Engineer: A glutamine juts from the middle of a helix on this target, with charged and hydrophobic neighbors on either side. The protein is a DUF4124 domain-containing protein from Sulfuriferula, possibly just one domain of it.

The target sequence is: MNTKYKIISTFIILGLTPIAHADIYKWKDAQGVTHYGDTMPPQAAGRATIEMNKKGSIIKETAAALTPEQRVQQQADQAKLDKETQVITEQKRRDSALLNTYTSPSEIDLARDRSLEQYKLVIDGTNARLEPLRAKLAKLPPKSAEYAETMKRISDLEALLAQKNTEMAAAKAKFAADRARYIELTGKQ

Our starting minibinder, with two helices, is: DIDDILDKLVKALDFLNNKLMKLSDEISSGSVDSDITMSQMRKLEKQKFIYLKKYPIYLKILS

This is the structural model for those sequences.
């Protein structure tokens, strides 16, 4: 009498072998409505999803795919961080080069004076050239072709003089910054 | 010709200073071997010094 029901219970074992996917997916649609199902529809791809086992335990969480605008912002944020890292790394290399070049602040001053000599010589040479051209100009007829040519040469040399004075000031500033940085790094005077 | 001498000196110094600046930037960026590049920079500084020794002589002649 009860023996037939025990044999029927054995047949339930067949249901265990063909099922490989008993997981449940949870997702929200475009209206914010929560759905549950054993098969996620294609239109939910790229949305945040939760995969759960039969007991309701979370097996996998998939974050929503980035929108095109979010991908652009993420790339911009990464580029900003990369630039900031590059600036720090380049400063460390400049510091190392400074420490490898000089053994004292007085060596920086010597290098400065040598570097400034190039600008002083060009400036002195340019002024020495300007002097006779200005004297020549004063003797020329203002409407002559030679007057215009001499004016052009004077103007070009005056532009060169201004350029070299600017470059010399920049060189002075660079050596002053290097000297200050060297003292900061080494504590030497 | 004094104009030629001045122009050649300015061009040579600008060329050497631009090369020195590029080498310094390459050391900072880490794209080159620092020791080899600093040796090249020292050679360029010596070339610049040669021009600086020659120019005052020519300037005195032409003044």
């Amino acid at each position: 009498m009860n023996t037939k029901y025990k044999i029927i219970s054995t047949f339930i074992i067949l249901g265990l072998t063909p099922i490989a996917h008993a997981d449940i997916y949870k997702w929200k649609d475009a209206q914010g409505v929560t759905h549950y199902g054993d098969t996620m529809p294609p239109q939910a791809a790229g949305r945040a999803t939760i995969e759960m086992n039969k007991k309701g335990s979370i097996i996998k969480e998939t974050a929503a795919a980035l929108t095109p605008e979010q991908r652009v912002q993420q790339q911009a944020d990464q580029a900003k961080l990369d630039k900031e890292t590059q600036v720090i790394t380049e400063q460390k290399r400049r510091d190392s080069a400074l420490l490898n070049t000089y053994t004292s602040p007085s060596e920086i001053d010597l290098a400065r004076d040598r570097s400034l000599e190039q600008y002083k010589l060009v400036i002195d040479g340019t002024n020495a050239r300007l002097e006779p051209l200005r004297a020549k100009l004063a003797k020329l007829p203002p409407k002559s072709a030679e007057y215009a040519e001499t004016m052009k040469r004077i103007s070009d040399l005056e532009a060169l003089l201004a350029q070299k004075n600017t470059e010399m000031a920049a060189a002075k500033a660079k050596f002053a910054a290097d000297r200050a940085r060297y003292i900061e790094l080494t504590g030497k005077q | 010709d004094i104009d030629d001498i001045l122009d050649k000196l300015v061009k040579a110094l600008d060329f050497l200073n631009n090369k020195l600046m590029k080498l310094s930037d390459e050391i900072s960026s880490g794209s080159v071997d620092s020791d080899i590049t600093m040796s090249q920079m020292r050679k360029l500084e010596k070339q610049k010094f040669i021009y600086l020794k020659k120019y005052p002589i020519y300037l005195k002649i032409l003044s």

How does it sit?

Analyst: All the structures and outcomes here are computed, and none is measured. The glutamine is the target's Q118, and the binder's L13, N17, K48 and L52 gather around it. Further along, binder V10, Y55, P56 and L59 cover target residues L121, V122, G125 and L160, while binder D3 and D14 form salt bridges.

Engineer: What happens with D3->P in the binder's first helix and L52->V in its second?

Analyst: The calculation strongly disfavors that variant and cannot place it reliably. D3 forms salt bridges with the target's R129 and R153, which proline cannot do. Valine is shorter than the leucine resting on Q118 and less suited to a helix. Either change could be responsible.

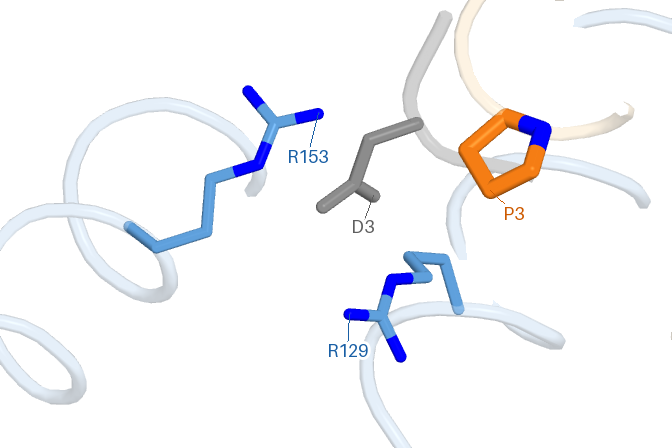
D3->P overlaid on the earlier pose near R129 and R153, with the old side chain gray, the new one orange and target residues blue. Only one of the repeated predictions is pictured each time, with dashes for its possible hydrogen bonds; a bond that most other predictions lack is treated as absent in the text.

Engineer: And M38->Y with L52->A, both in the second helix?

Analyst: This pair is heavily disfavored. Tyrosine keeps methionine's contact with the target's N100 and adds A97. Alanine still reaches Q118, but the binder's N17 moves its hydrogen bond from Q118 to Y119. Less bulk at 52 may loosen the center, though the tyrosine could also be at fault.

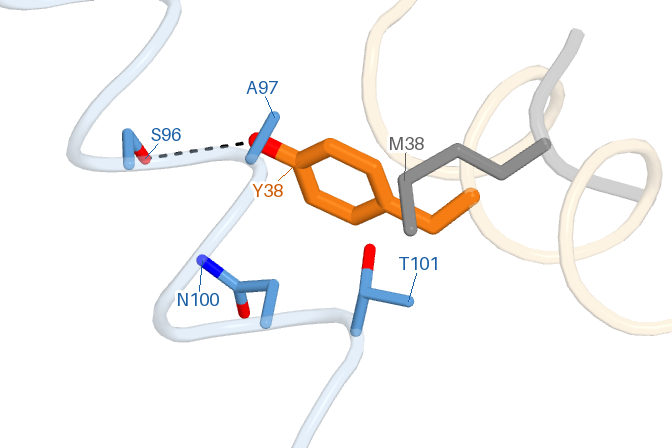
M38->Y beside the target's S96, A97, N100 and T101.

Engineer: How about F49->Q and L52->M, on that same helix?

Analyst: The calculation favors this variant, and it becomes the working design. Where leucine meets only Q118, the longer, flexible methionine spreads across the target's E117, Q118 and L121. F49 has no lasting contact, and glutamine only grazes R114. The pose shifts, bringing binder L6 against R129 and D7 into a salt bridge with it. Methionine's reach is a plausible cause, but neither change appears alone.

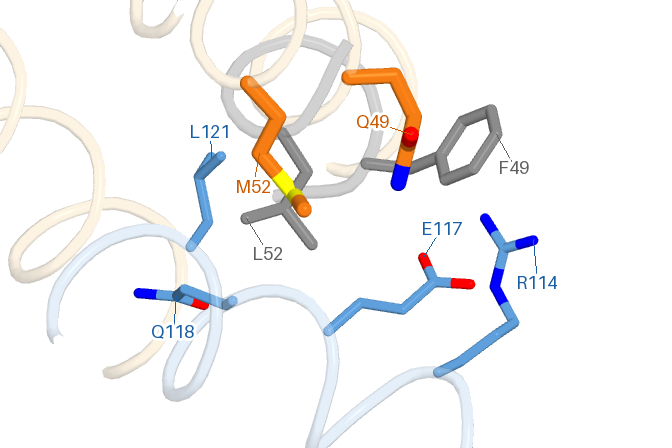
L52->M and F49->Q with the target's R114, E117, Q118 and L121.

Engineer: What does K48->R do alongside S63->Q at the binder's C-terminus?

Analyst: It is neither favored nor disfavored, so neither change is kept. Arginine retains lysine's hydrogen bond to Q118 but not its packing there, and binder N17 also stops leaning on Q118. Q63 reaches the backbone of the target's A128, a hydrogen bond serine lacks. Gains and losses may cancel.

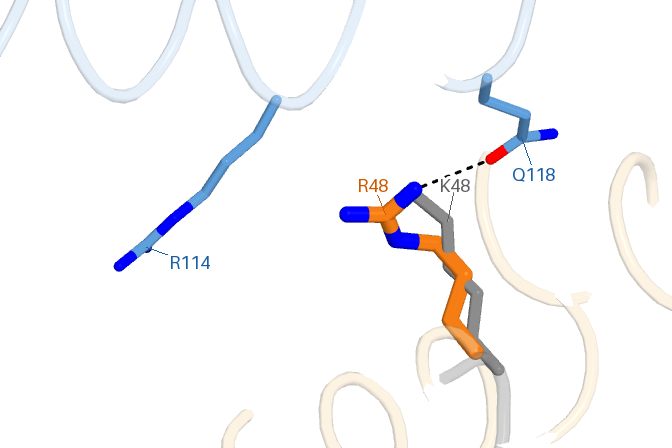
K48->R near the target's R114 and Q118.

Engineer: Suppose we take L6->F in the first helix and P56->S in the second.

Analyst: The calculation has no real preference, and the working design stands. Phenylalanine lies against R129 as leucine does, and serine, like proline, only brushes L121. Binder Y55 gains contact with V122 while V10 loses it. Position 6 seems able to hold either large hydrophobic side chain.

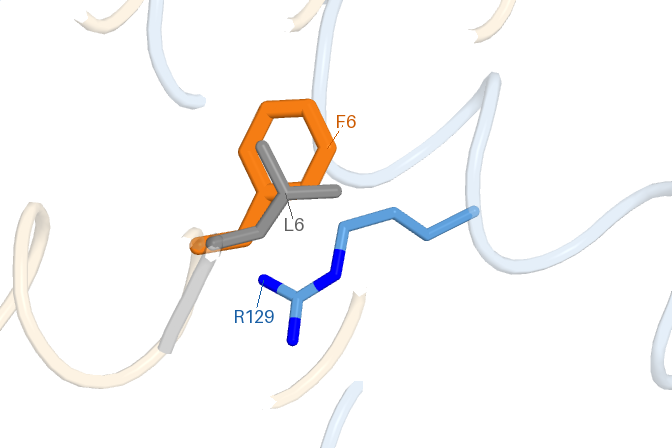
L6->F against the target's R129.

Engineer: What about L6->G and L13->F, both in the first helix?

Analyst: They are strongly disfavored, with no dependable binding arrangement predicted. Glycine removes the side chain covering R129 and tends to destabilize helices. L13 fits against Q118 and makes a backbone hydrogen bond to it, so a rigid ring may crowd that spot.

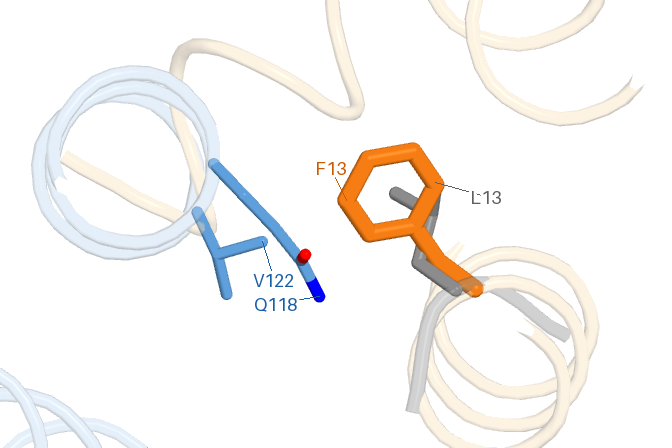
L13->F overlaid on the earlier pose near the target's Q118 and V122.

Engineer: And K48->R paired with I61->K, near the end of the second helix?

Analyst: This variant is favored, and both changes enter the working design. R48 keeps the hydrogen bond to Q118 and now lies along the target's R114. Binder N17 gains a hydrogen bond to S115, M21 settles against F175, and the S24 backbone bonds to T101. Position 61 has no stable target contact as either residue.

Engineer: Then which change matters?

Analyst: The contacts don't settle it. K48->R makes no net difference when paired with S63->Q, so either lysine at 61 helps indirectly or that glutamine masks a benefit from arginine.

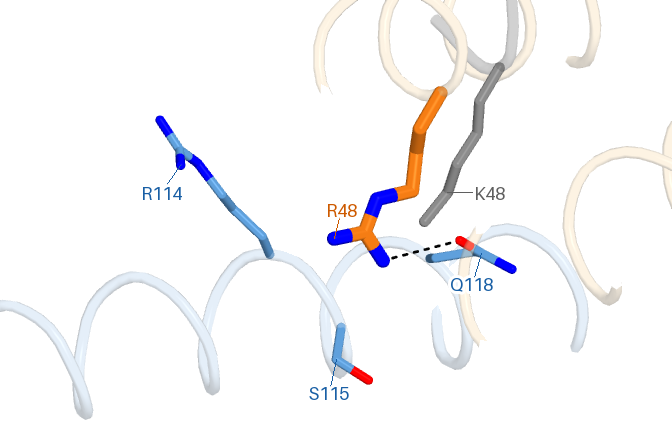
K48->R among the target's R114, S115 and Q118.

Engineer: How does the design take E26->Q at the end of the first helix, with R48->D?

Analyst: The calculation disfavors it by a wide margin. Position 26 gives up only a faint touch on the target's R93. Aspartate at 48 still hydrogen-bonds to Q118 but no longer lies along R114, and N17 loses its hold on S115 and Q118. That hints that length matters at 48, although the charge reverses too.

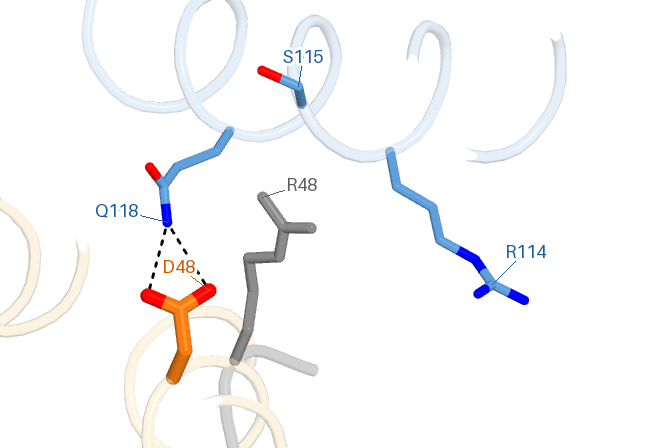
R48->D with the target's R114, S115 and Q118.

Engineer: Consider L13->Y and Y55->S, one on each helix.

Analyst: That combination is sharply disfavored, and its placement is uncertain. Tyrosine puts a bulky ring where leucine meets Q118. Y55 covers the target's L121 and G125, and since glycine has no side chain, it leaves room for a ring that serine probably cannot fill.

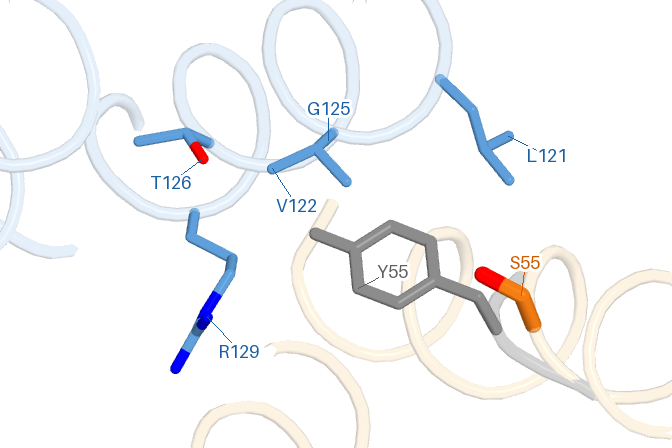
Y55->S overlaid on the earlier pose near the target's L121, V122, G125, T126 and R129.

Engineer: What comes of L6->Q with M52->Y?

Analyst: The calculation comes down heavily against them and finds no trustworthy pose. Glutamine puts a polar group where leucine shields the hydrocarbon part of R129. Tyrosine may be too rigid to follow E117, Q118 and L121 as methionine does.

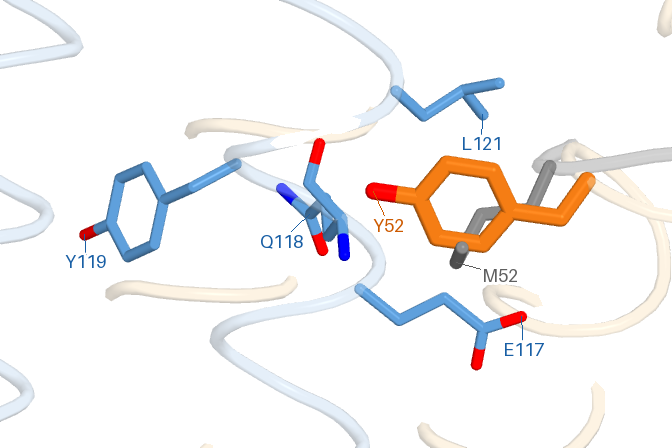
M52->Y overlaid on the earlier pose near the target's E117, Q118, Y119 and L121.

Engineer: And E45->I with L62->F, both along the second helix?

Analyst: These are strongly disfavored, and the binder moves in the model. In the working design, E45 forms a salt bridge with R114 and L62 rests on R129. The new isoleucine instead meets the target's I24, Y36, G37 and D38, and the phenylalanine meets its H35, all outside the original site. Losing a charge pair while adding hydrophobic surface may make that site less distinctive to the binder.

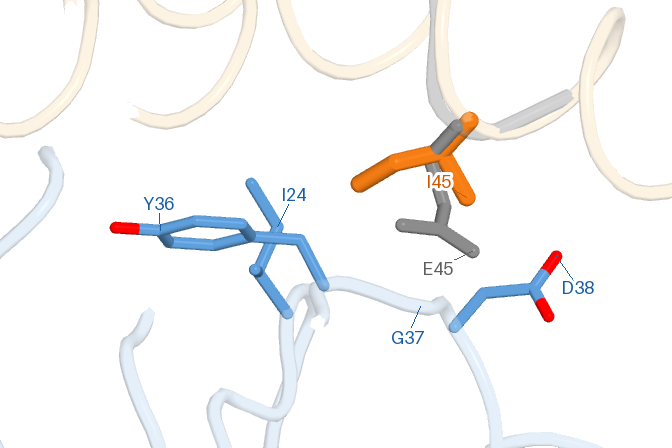
E45->I with the old binder overlaid on the new pose, near the target's I24, Y36, G37 and D38.

Engineer: What about S24->G in the first helix, together with E45->D?

Analyst: The variant is disfavored. Aspartate keeps the charge but is a carbon shorter, and it only skims R114, without the salt bridge. Glycine loses the backbone hydrogen bond to T101, perhaps by loosening the helix. The binder's M21 also leaves F175.

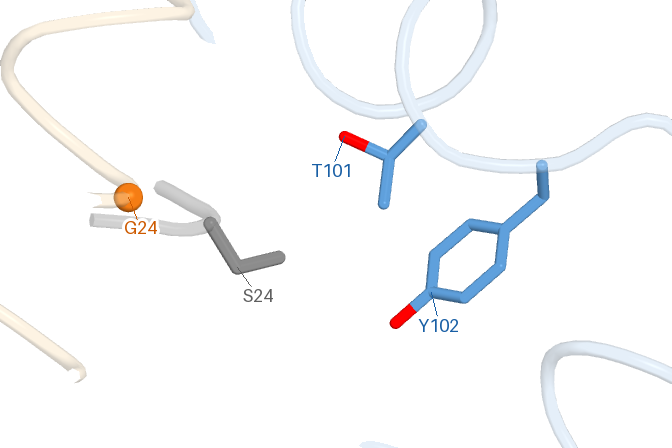
S24->G beside the target's T101 and Y102.

Engineer: How do E26->I and M52->A fare?

Analyst: The calculation strongly disfavors them. Isoleucine loses just the marginal contact with R93. Alanine gives up E117 and Q118 and scarcely reaches L121, while binder N17 loses S115, Q118 and Y119. Both variants with alanine at 52 do poorly, which suggests a need for reach, though each carries another change.

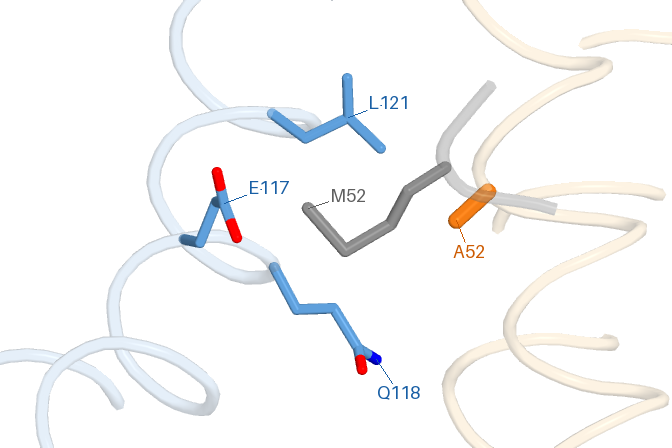
M52->A facing the target's E117, Q118 and L121.

Engineer: Take V10->Q in the first helix and L59->F in the second.

Analyst: This pairing is greatly disfavored, leaving the binder's position unresolved. V10 sits against the target's hydrophobic V122 and L160, where an amide would probably lack hydrogen-bond partners. L59 fits over G125, A128 and R129, and phenylalanine may be too large there.

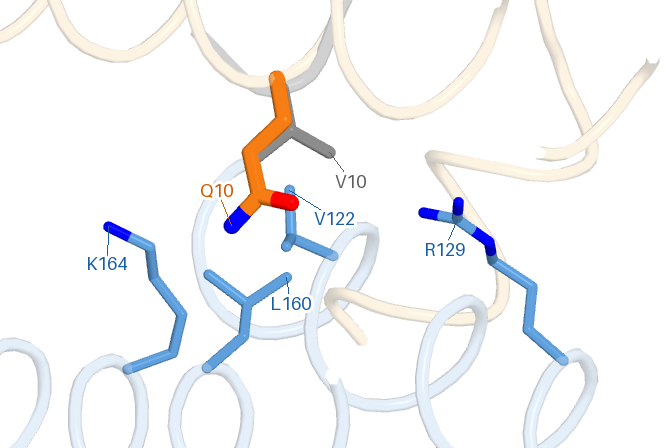
V10->Q overlaid on the earlier pose near the target's V122, R129, L160 and K164.

Engineer: What if the changes are L13->K and Y55->N?

Analyst: They are strongly disfavored by the calculation, and no convincing complex emerges. Lysine brings a charge into leucine's close fit with Q118. Asparagine, small and polar, is unlikely to replace the ring over L121 and G125.

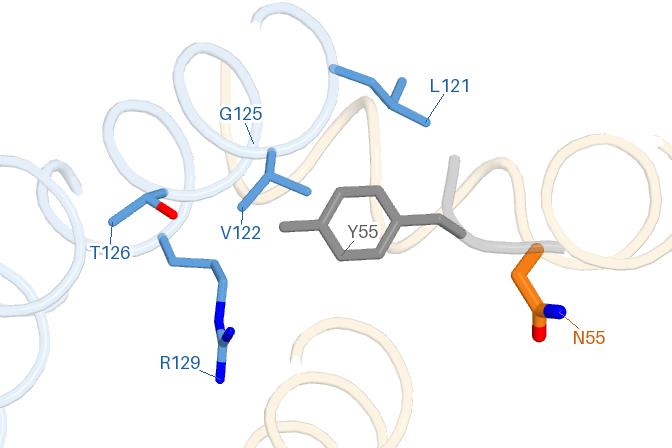
Y55->N overlaid on the earlier pose near the target's L121, V122, G125, T126 and R129.

Engineer: And L13->R with L59->P?

Analyst: The variant is severely disfavored and cannot be positioned with confidence. Proline probably disrupts the helix where L59 covers G125, A128 and R129. Arginine, like the other replacements for L13, is longer or bulkier than leucine, so crowding at Q118 could explain them all. None comes without a second change, however.

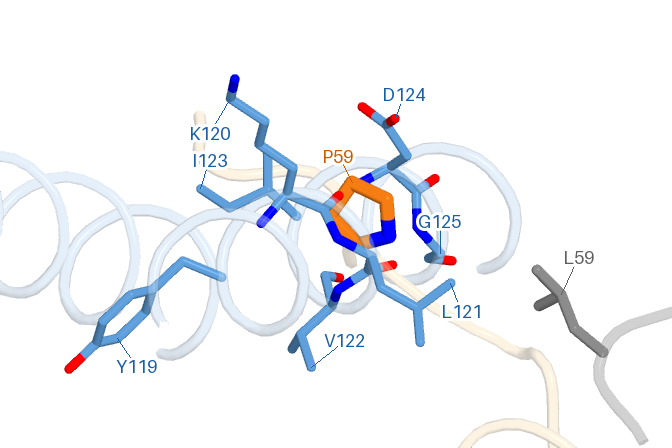
L59->P overlaid on the earlier pose along the target's helix from Y119 to G125.

Engineer: What is the effect of D14->Q in the first helix with M38->H?

Analyst: The calculation disfavors it. D14 forms a salt bridge with the target's K164 but also sits near the like-charged E167. Glutamine removes both interactions and hydrogen-bonds to Q163 instead, while histidine loses methionine's light contact with N100 and T101. N17 and M21 lose contacts too. The salt bridge may be worth more than the repulsion costs.

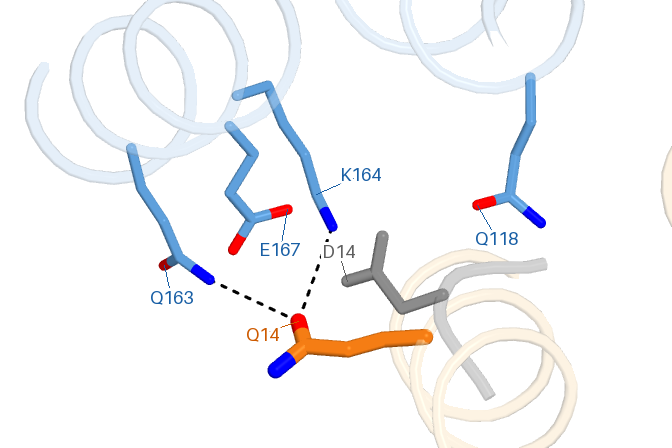
D14->Q near the target's Q118, Q163, K164 and E167.

Engineer: Which design comes out best overall?

Analyst: The one carrying K48->R, F49->Q, L52->M and I61->K. It is strongly favored over the start, and its interface is predicted with confidence.

Its sequence is: DIDDILDKLVKALDFLNNKLMKLSDEISSGSVDSDITMSQMRKLEKQRQIYMKKYPIYLKKLS

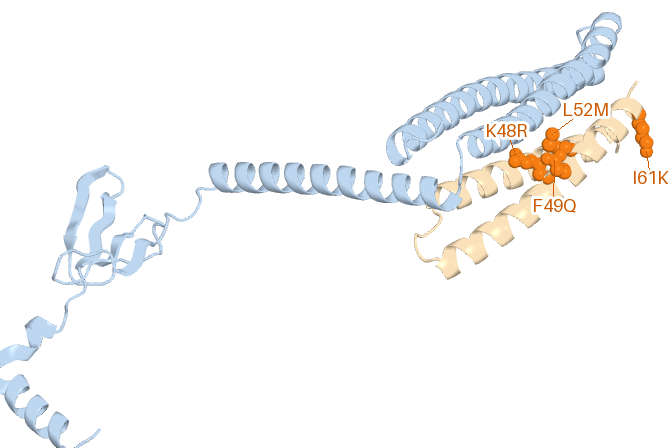
The final complex, with the target pale blue, the binder pale orange and side chains that differ from the start as orange spheres.

Engineer: So what does this target want from a binder?

Analyst: The predictions favor a close fit around its Q118: leucine at binder position 13, flexible methionine at 52 and a long side chain such as arginine at 48, with N17 hydrogen-bonding to S115 and Y119. Along the neighboring surface, they favor valine at 10, tyrosine at 55, leucine at 59 and a large hydrophobic residue at 6.

Acidic side chains meet the surrounding positive charges, with binder D3 and D7 at R129 and R153, D14 at K164, and the longer E45 at R114.

The changes come in pairs, so individual rules remain inferences. Still, the predictions argue against shortening 45, 48, 52 or 55, enlarging 13, making 6 or 10 polar, and putting proline or glycine into the contacting helices.